# Redesigning a minibinder for a RelE/ParE family toxin

The target is a type II toxin-antitoxin system RelE/ParE family toxin.

Target sequence: MSIPVNARVRAVPNFLACLLAARAFMEEQDTASAPSRFKKLQAEVVKARALLSFAPASGRPARFLDAKSGWGQFQSEQARQLARALGMPELRELVLARHVVLYAHSKQDVVLLSMRHERQLAYRLQ

Starting binder: MSKEAKEDLKAFIALFDDGEEFAEQFKKNGFDLNDDDSLDRFFSLDEKDRMKVLEDSYRKANR

Backbone model:
């Protein structure tokens, strides 16, 4: 077993926007339950940060990168361009209870790029 | 904007490894995470302008 990496974990503004949008959606569904539902998502993001700092490659390779549809191929190209601009060669997804997190990484760095609900077909990338 | 939503934003910024420098740049952009009125001004911006503030703060924190 290799020594733990202790990678830096950062989130681009788009990821923060995705979190705010998820909160707003929960409030639209049921204002009374939204705070507790969002707190659960927050706890998952906290755990995800710790996991990805320890082992950046813990997520699965991003499945939409193999998409055959025109939408999937367009989104794949956008995500690859973002990763290339960051100098980070690996794009992965980390699956949460109701959401999926898209991130780029290298050996020592992780950048959270976007988040989608599991039932959504596409990420917000900008 | 609700008090909890403001606390949520602050908590997420603090969670990540660039959080302190991001908060400094956010404050230089006129929006202080520890000032409730400042956060009300931030959330009153339309989404495009909010994203510009966040993007500028992130870029300067990570240059």
């Amino acid at each position: 077993m290799s020594i733990p990496v202790n990678a830096r974990v950062r989130a681009v503004p788009n990821f923060l926007a995705c979190l705010l949008a998820a909160r707003a959606f929960m409030e639209e569904q049921d204002t009374a339950s939204a705070p507790s539902r969002f707190k659960k998502l927050q706890a998952e993001v906290v755990k995800a940060r710790a996991l990805l700092s320890f082992a950046p490659a813990s997520g699965r390779p991003a499945r939409f990168l193999d998409a055959k549809s025109g939408w999937g191929q367009f989104q794949s190209e956008q995500a690859r361009q973002l990763a290339r601009a960051l100098g980070m060669p690996e794009l992965r997804e980390l699956v949460l209870a109701r959401h999926v997190v898209l991130y780029a990484h290298s050996k020592q760095d992780v950048v959270l790029l976007s988040m989608r609900h599991e039932r959504q077909l596409a990420y917000r990338l900008q | 904007m609700s008090k909890e939503a403001k606390e949520d934003l602050k908590a997420f910024i603090a969670l990540f490894d660039d959080g302190e420098e991001f908060a400094e740049q956010f404050k230089k952009n006129g929006f202080d995470l520890n000032d409730d009125d400042s956060l009300d001004r931030f959330f009153s911006l339309d989404e495009k302008d909010r994203m510009k503030v966040l993007e500028d703060s992130y870029r300067k924190a990570n240059r």

All structures and outcomes here are computational predictions of the interface, not measurements.

## Round 1

Binder D18 touches target R10, and binder L54 touches target P13. Does D18E/L54F give the target a stronger partner than the starting design?

Result: No, a far weaker one is predicted. E18 adds a hydrogen bond to target A11's backbone, while F54 moves to target A17, L20 and R124. The binder shifts and its L15 loses packing, possibly explaining the drop. The start remains the working design.

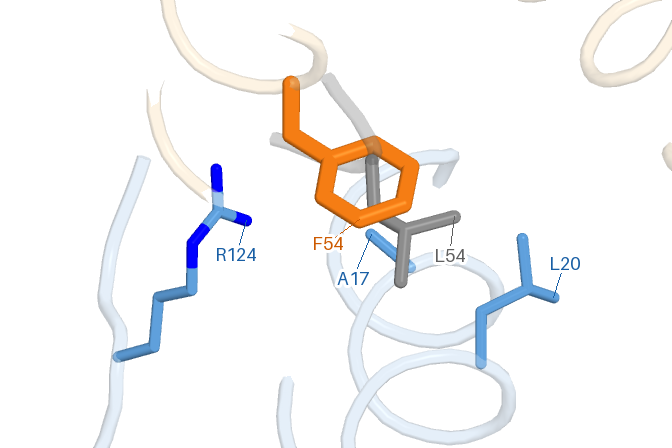
L54F near target A17, L20 and R124 (blue), with the old binder overlaid on the new pose, old side chain gray and new orange. The close-ups each come from a single predicted structure, whose polar contacts are dashed; only those that persist from model to model count as bonds in the text.

## Round 2

Binder F12 meets target L19, F38, Q42 and V45; binder L15 meets target V45, V46 and R49. True or false: F12Y/L15K changes binding very little?

Result: False; predicted binding deteriorates sharply, and both swaps are dropped. No reliable arrangement emerges, though placing charged lysine against two valines is a plausible problem.

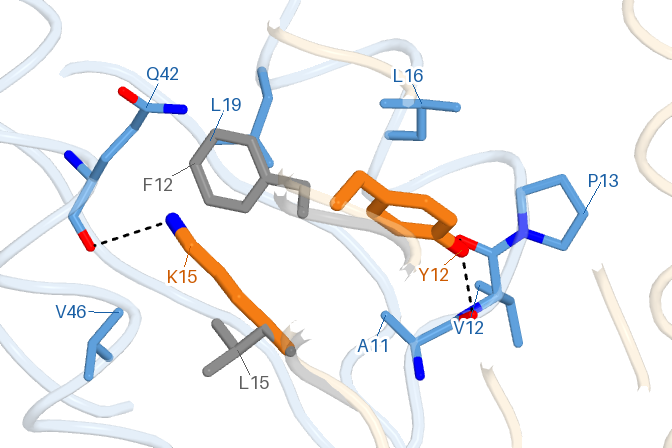
F12Y/L15K with target L16, L19, Q42 and V46.

## Round 3

Binder A11 has no consistent contact, while binder Y58 rests on target V12 and P13. Does A11F/Y58W help, hurt or do neither?

Result: It helps predicted binding, becoming the working design. F11 reaches target Q42 and V46. W58 adds packing against target A11 and L86 and a hydrogen bond to that alanine's backbone. Both larger side chains probably bury more surface, but their contributions cannot be separated.

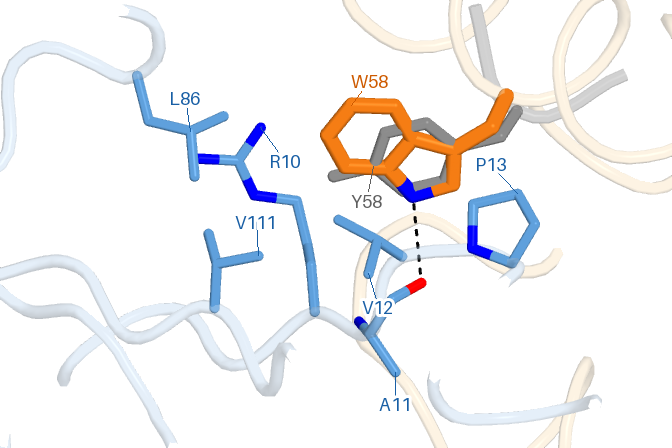
Y58W among target A11, V12, P13 and L86.

## Round 4

Binder L15 now touches target V46 and R49; binder L54 touches target P13. What is the call on L15F/L54Y: keep, cut or indifferent?

Result: Cut; modelled binding worsens greatly. Both rings retain the old contacts and F15 adds target V45, although binder F11 loses target Q42. These small changes leave the drop unexplained; the rings may be too bulky.

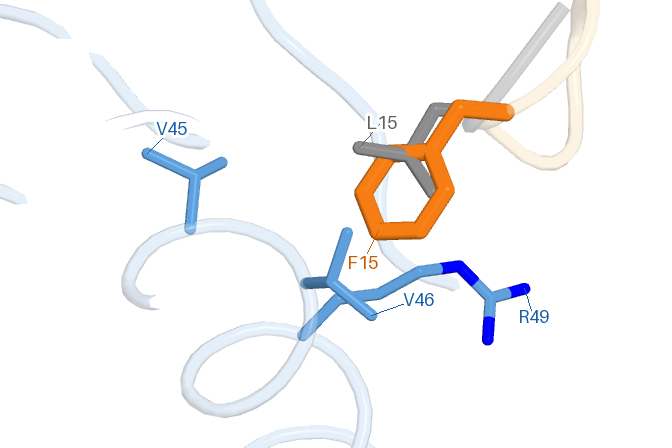
L15F beside target V45, V46 and R49.

## Round 5

In the binder's loop, F16 contacts target V9, R10, A11, R49 and L112. Neighbouring D17 touches target R8, hydrogen-bonds to V9's backbone and forms a salt bridge with R49. What does F16L/D17S do to binding?

Result: It severely impairs predicted binding and is discarded. Binder L16 reaches only target A11 and F15, and binder S17 holds nothing steadily. The smaller residues apparently loosen the loop from the target's strand.

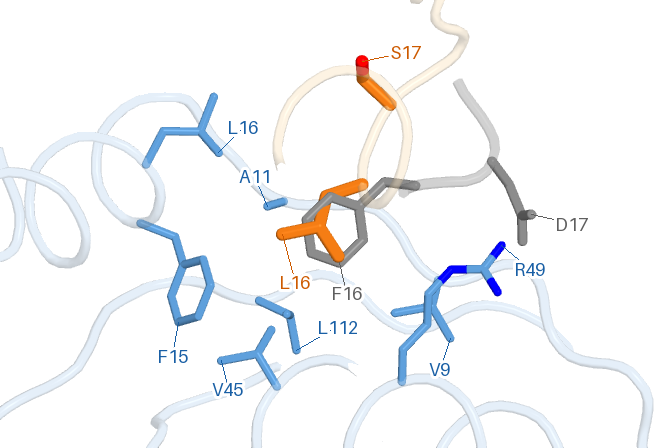
F16L/D17S with target V9, A11, F15, R49 and L112.

## Round 6

Binder E4 leans on target R23, and binder N62 hydrogen-bonds to target R10. Does E4L/N62S make a stronger partner than the working design?

Result: No, a weaker one is expected, so neither swap stays. Both contacts survive, leaving no clear explanation, though leucine gives up a negative charge beside arginine.

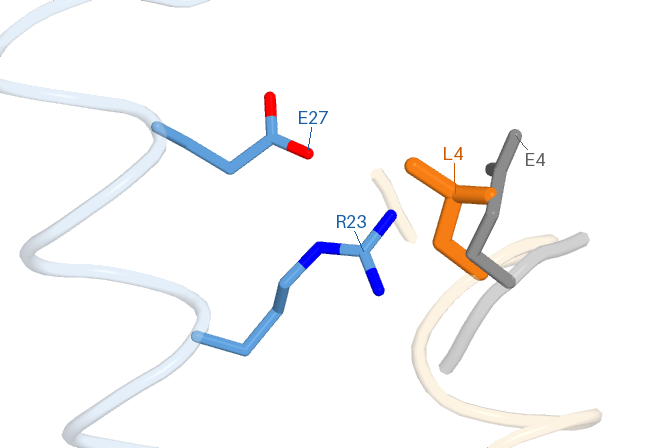
E4L near target R23 and E27.

## Round 7

L54 and E55, on binder helix 4, both touch target P13. True or false: L54R/E55L makes little difference?

Result: False; computed binding deteriorates, and the pair is dropped. Both still touch P13, but binder F11, M51 and W58 lose packing against target Q42, A17 and A11, respectively. Arginine may suit this nonpolar patch poorly.

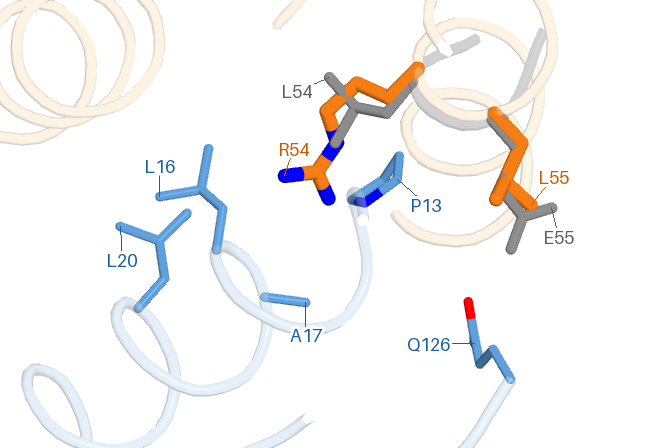
L54R/E55L with target P13, L16, A17 and L20.

## Round 8

Binder L15 contacts target V46 and R49, while binder D17 engages target R8, V9 and R49. Is L15Y/D17Q helpful, harmful or neutral?

Result: Very harmful in the prediction, so it is rejected. Y15 keeps leucine's contacts, but Q17 trades aspartate's for a hydrogen bond to target A11's backbone. Losing the salt bridge and strand pairing probably contributes.

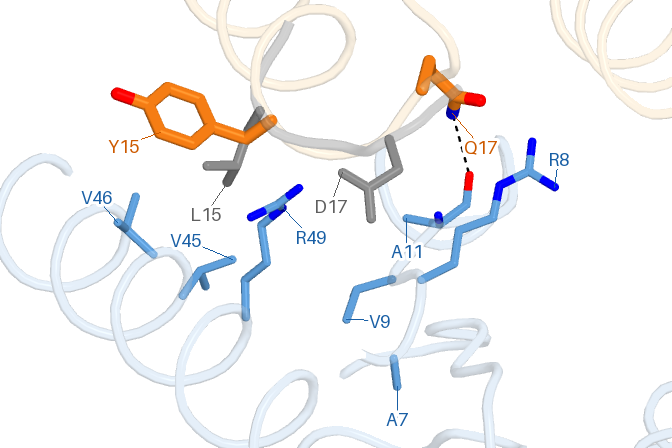
L15Y/D17Q among target V9, A11, V46 and R49.

## Round 9

Binder A5 and F43, on helices 1 and 3, only graze target L20. Is A5V/F43W one to keep, cut or treat indifferently?

Result: Indifferent; predicted binding is about flat, and the working design stands. W43 settles against target L20, while V5 brushes target L20 and R23. Extra bulk here seems to offer little.

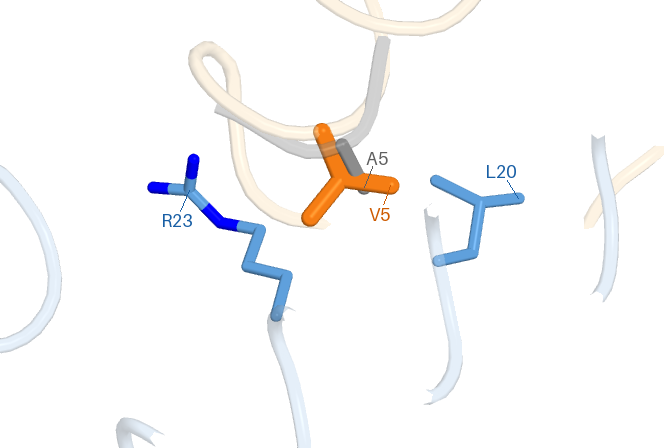
A5V beside target L20 and R23.

## Round 10

Binder L15 meets target V46 and R49; binder W58 covers target A11, V12, P13 and L86. How does L15N/W58V affect binding?

Result: It greatly impairs modelled binding and is set aside. The binder cannot be placed with confidence. Polar asparagine and small valine plausibly remove hydrophobic packing from separate patches at once.

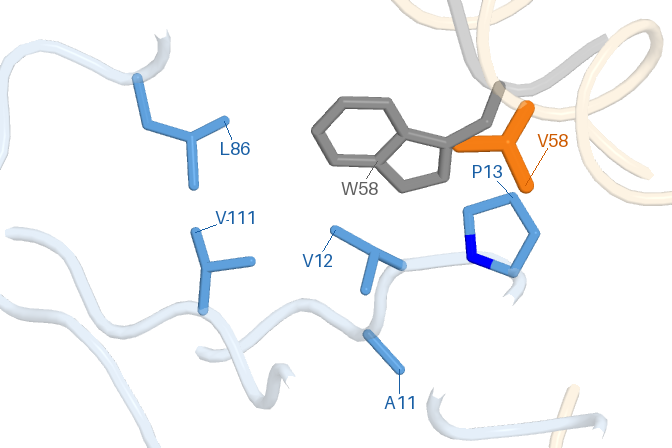
W58V with target A11, V12, P13 and L86.

## Round 11

Binder F11 touches target Q42 and V46, and binder D17 holds target R8, V9 and R49. Does F11A/D17E offer the target a stronger partner?

Result: No, a much weaker one is predicted, and neither swap is kept. Binder A11 loses the ring's contacts. E17 keeps the salt bridge and backbone pairing but loses the additional hydrogen bond to target V9. Either loss could matter.

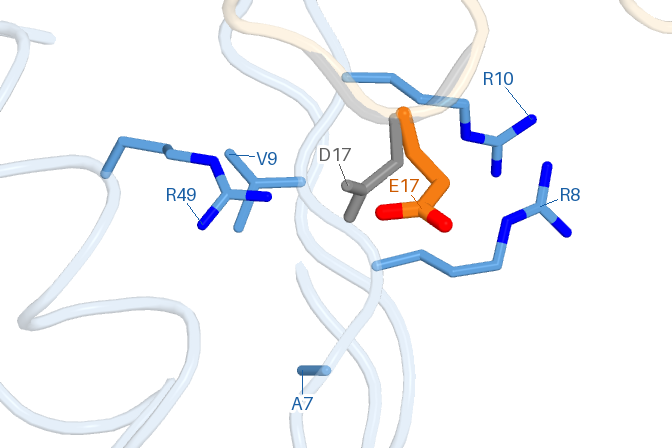
D17E beside target R8, V9 and R49.

## Round 12

Binder E4 touches target R23; binder D8 forms a salt bridge with that arginine and touches target F38. True or false: E4G/D8T hardly alters binding?

Result: False; predicted binding improves, making this the working design. T8 gives up the salt bridge and nestles against target L19, L20 and F38. Binder F11 gains target L19 and V45, while binder F12 moves to target A11, F15 and L16. Threonine's methyl group may favor this repacking, though neither swap is tested alone.

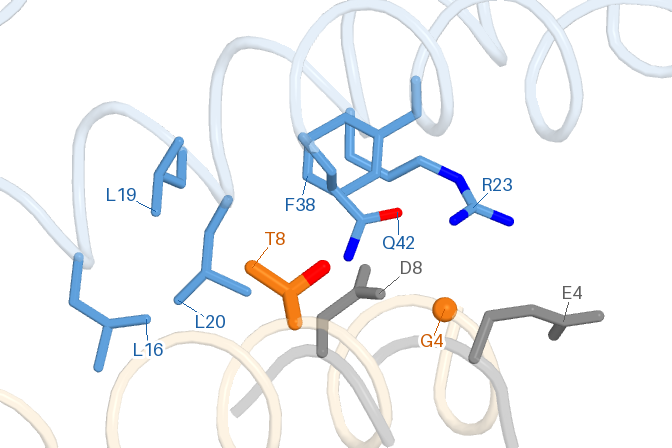
E4G/D8T with target L19, L20, R23 and F38.

## Round 13

Binder A5 grazes target L20. Binder W58 touches target V12, P13 and L86 and hydrogen-bonds to A11's backbone. How does A5D/W58Y rate: helpful, harmful or neutral?

Result: Roughly neutral in the model, so the working design stays. D5 contacts target L20, while Y58 retains only target V12 and P13. Tyrosine may suffice, unless D5 offsets a loss.

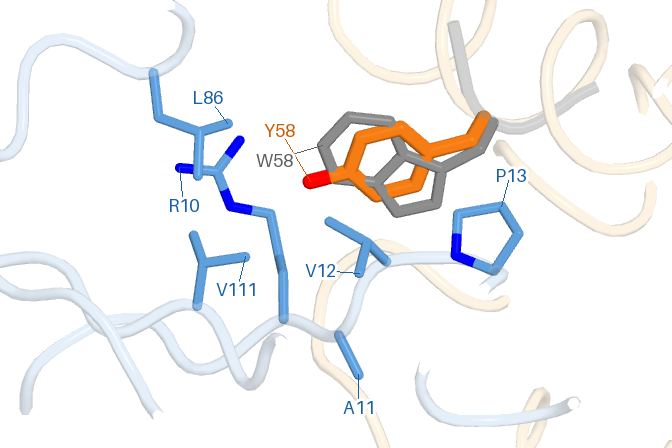
W58Y among target A11, V12, P13 and L86.

## Round 14

Binder F11 contacts target L19, Q42, V45 and V46; binder F12 contacts target A11, F15 and L16. What is the verdict on F11Y/F12Q: keep, cut or indifferent?

Result: Cut; expected binding worsens. Y11 retains only target Q42 and V46, and Q12 touches target L16 and L19. Added polarity probably suits this largely hydrophobic surface poorly.

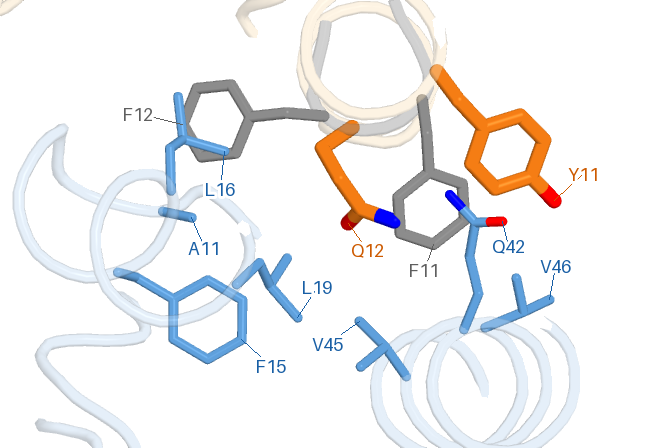
F11Y/F12Q with target L16, L19, Q42 and V46.

## Round 15

Binder F12 lies against target A11, F15 and L16, and binder E55 against target P13. What effect does F12Y/E55L have?

Result: It leaves predicted binding essentially unchanged and is not adopted. Y12 trades target F15 for a hydrogen bond to target A11's backbone, perhaps an even exchange; L55 keeps target P13. This tolerance casts suspicion on L15K in round 2 and L54R in round 7, although the surrounding design has changed.

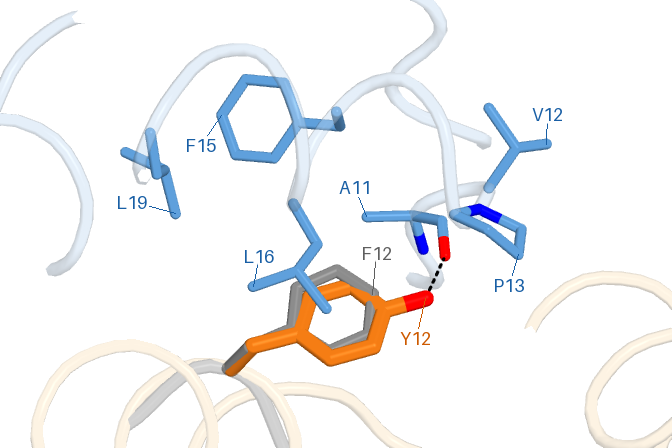
F12Y near target A11, F15 and L16.

## Round 16

Binder F12 again touches target A11, F15 and L16, and binder D18 touches target R10. Does F12K/D18E produce a stronger partner?

Result: No, a roughly equivalent one is computed, and the working design stands. Both new residues hydrogen-bond to target A11's backbone. K12 retains target A11 and L16, its long carbon chain perhaps partly replacing the ring. E18 keeps target R10 and seems tolerated, making L54F the likelier problem in round 1.

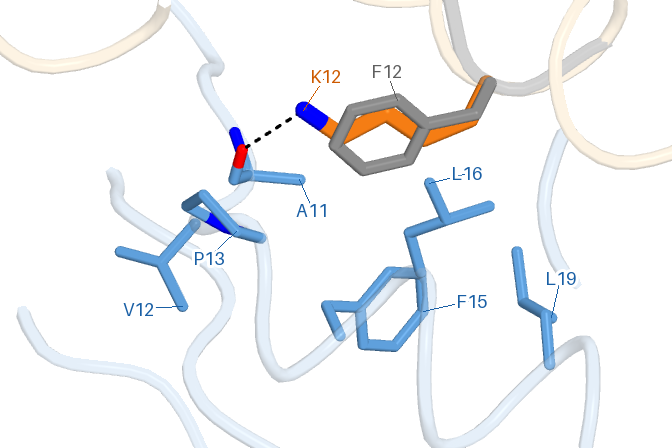
F12K beside target A11, F15 and L16.

## Round 17

Binder F11 spans target L19, Q42, V45 and V46, with binder F12 on target A11, F15 and L16. True or false: F11L/F12V changes binding very little?

Result: False; modelled binding deteriorates, and the swaps are dropped. L11 reaches only target Q42, and binder V12 only target L16. Both remain hydrophobic, suggesting that size and shape also matter.

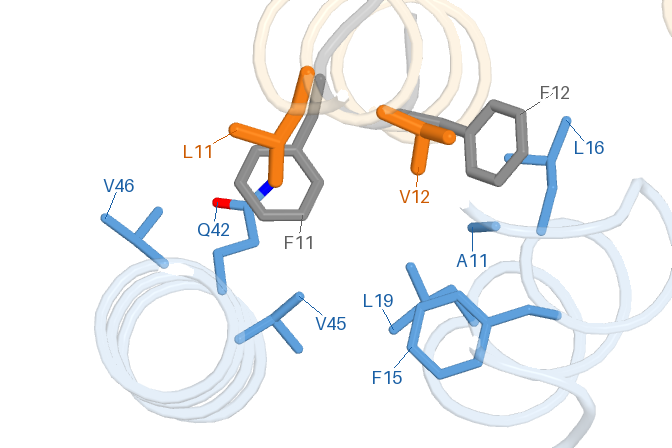
F11L/F12V with target L16, L19, Q42 and V45.

## What the target wants

The best design carries E4G/D8T/A11F/Y58W, from rounds 3 and 12. It is predicted to bind far better than the start, with a confidently modelled interface.

Final binder: MSKGAKETLKFFIALFDDGEEFAEQFKKNGFDLNDDDSLDRFFSLDEKDRMKVLEDSWRKANR

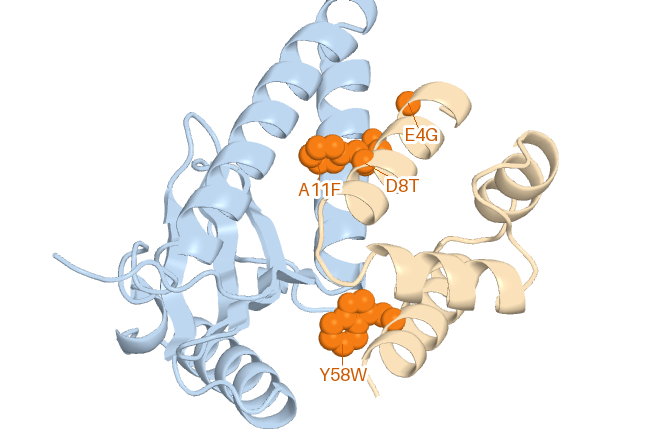
The final complex, target pale blue and binder pale orange, with side chains that differ from the start as orange spheres.

Because swaps come in pairs, preferences at single positions are inferences. On binder helix 1, the predictions favor threonine at 8, alongside glycine at 4, against target L19, L20 and F38. They favor phenylalanine at 11 and leucine at 15 over target V45 and V46.

In the binder's loop, they favor aromatic F16 and short, acidic D17, which pairs with the target's strand at V9 and bridges to target R49. On binder helix 4, they favor leucine at 54 and tryptophan or tyrosine at 58 around target P13. Binder positions 5, 12, 18, 43 and 55 appear more forgiving.

The predictions argue against shrinking binder F11, F16 or the aromatic residue at 58 to an aliphatic one, making F11 polar, lengthening or neutralizing D17, and replacing L15 or L54 with aromatic or polar side chains.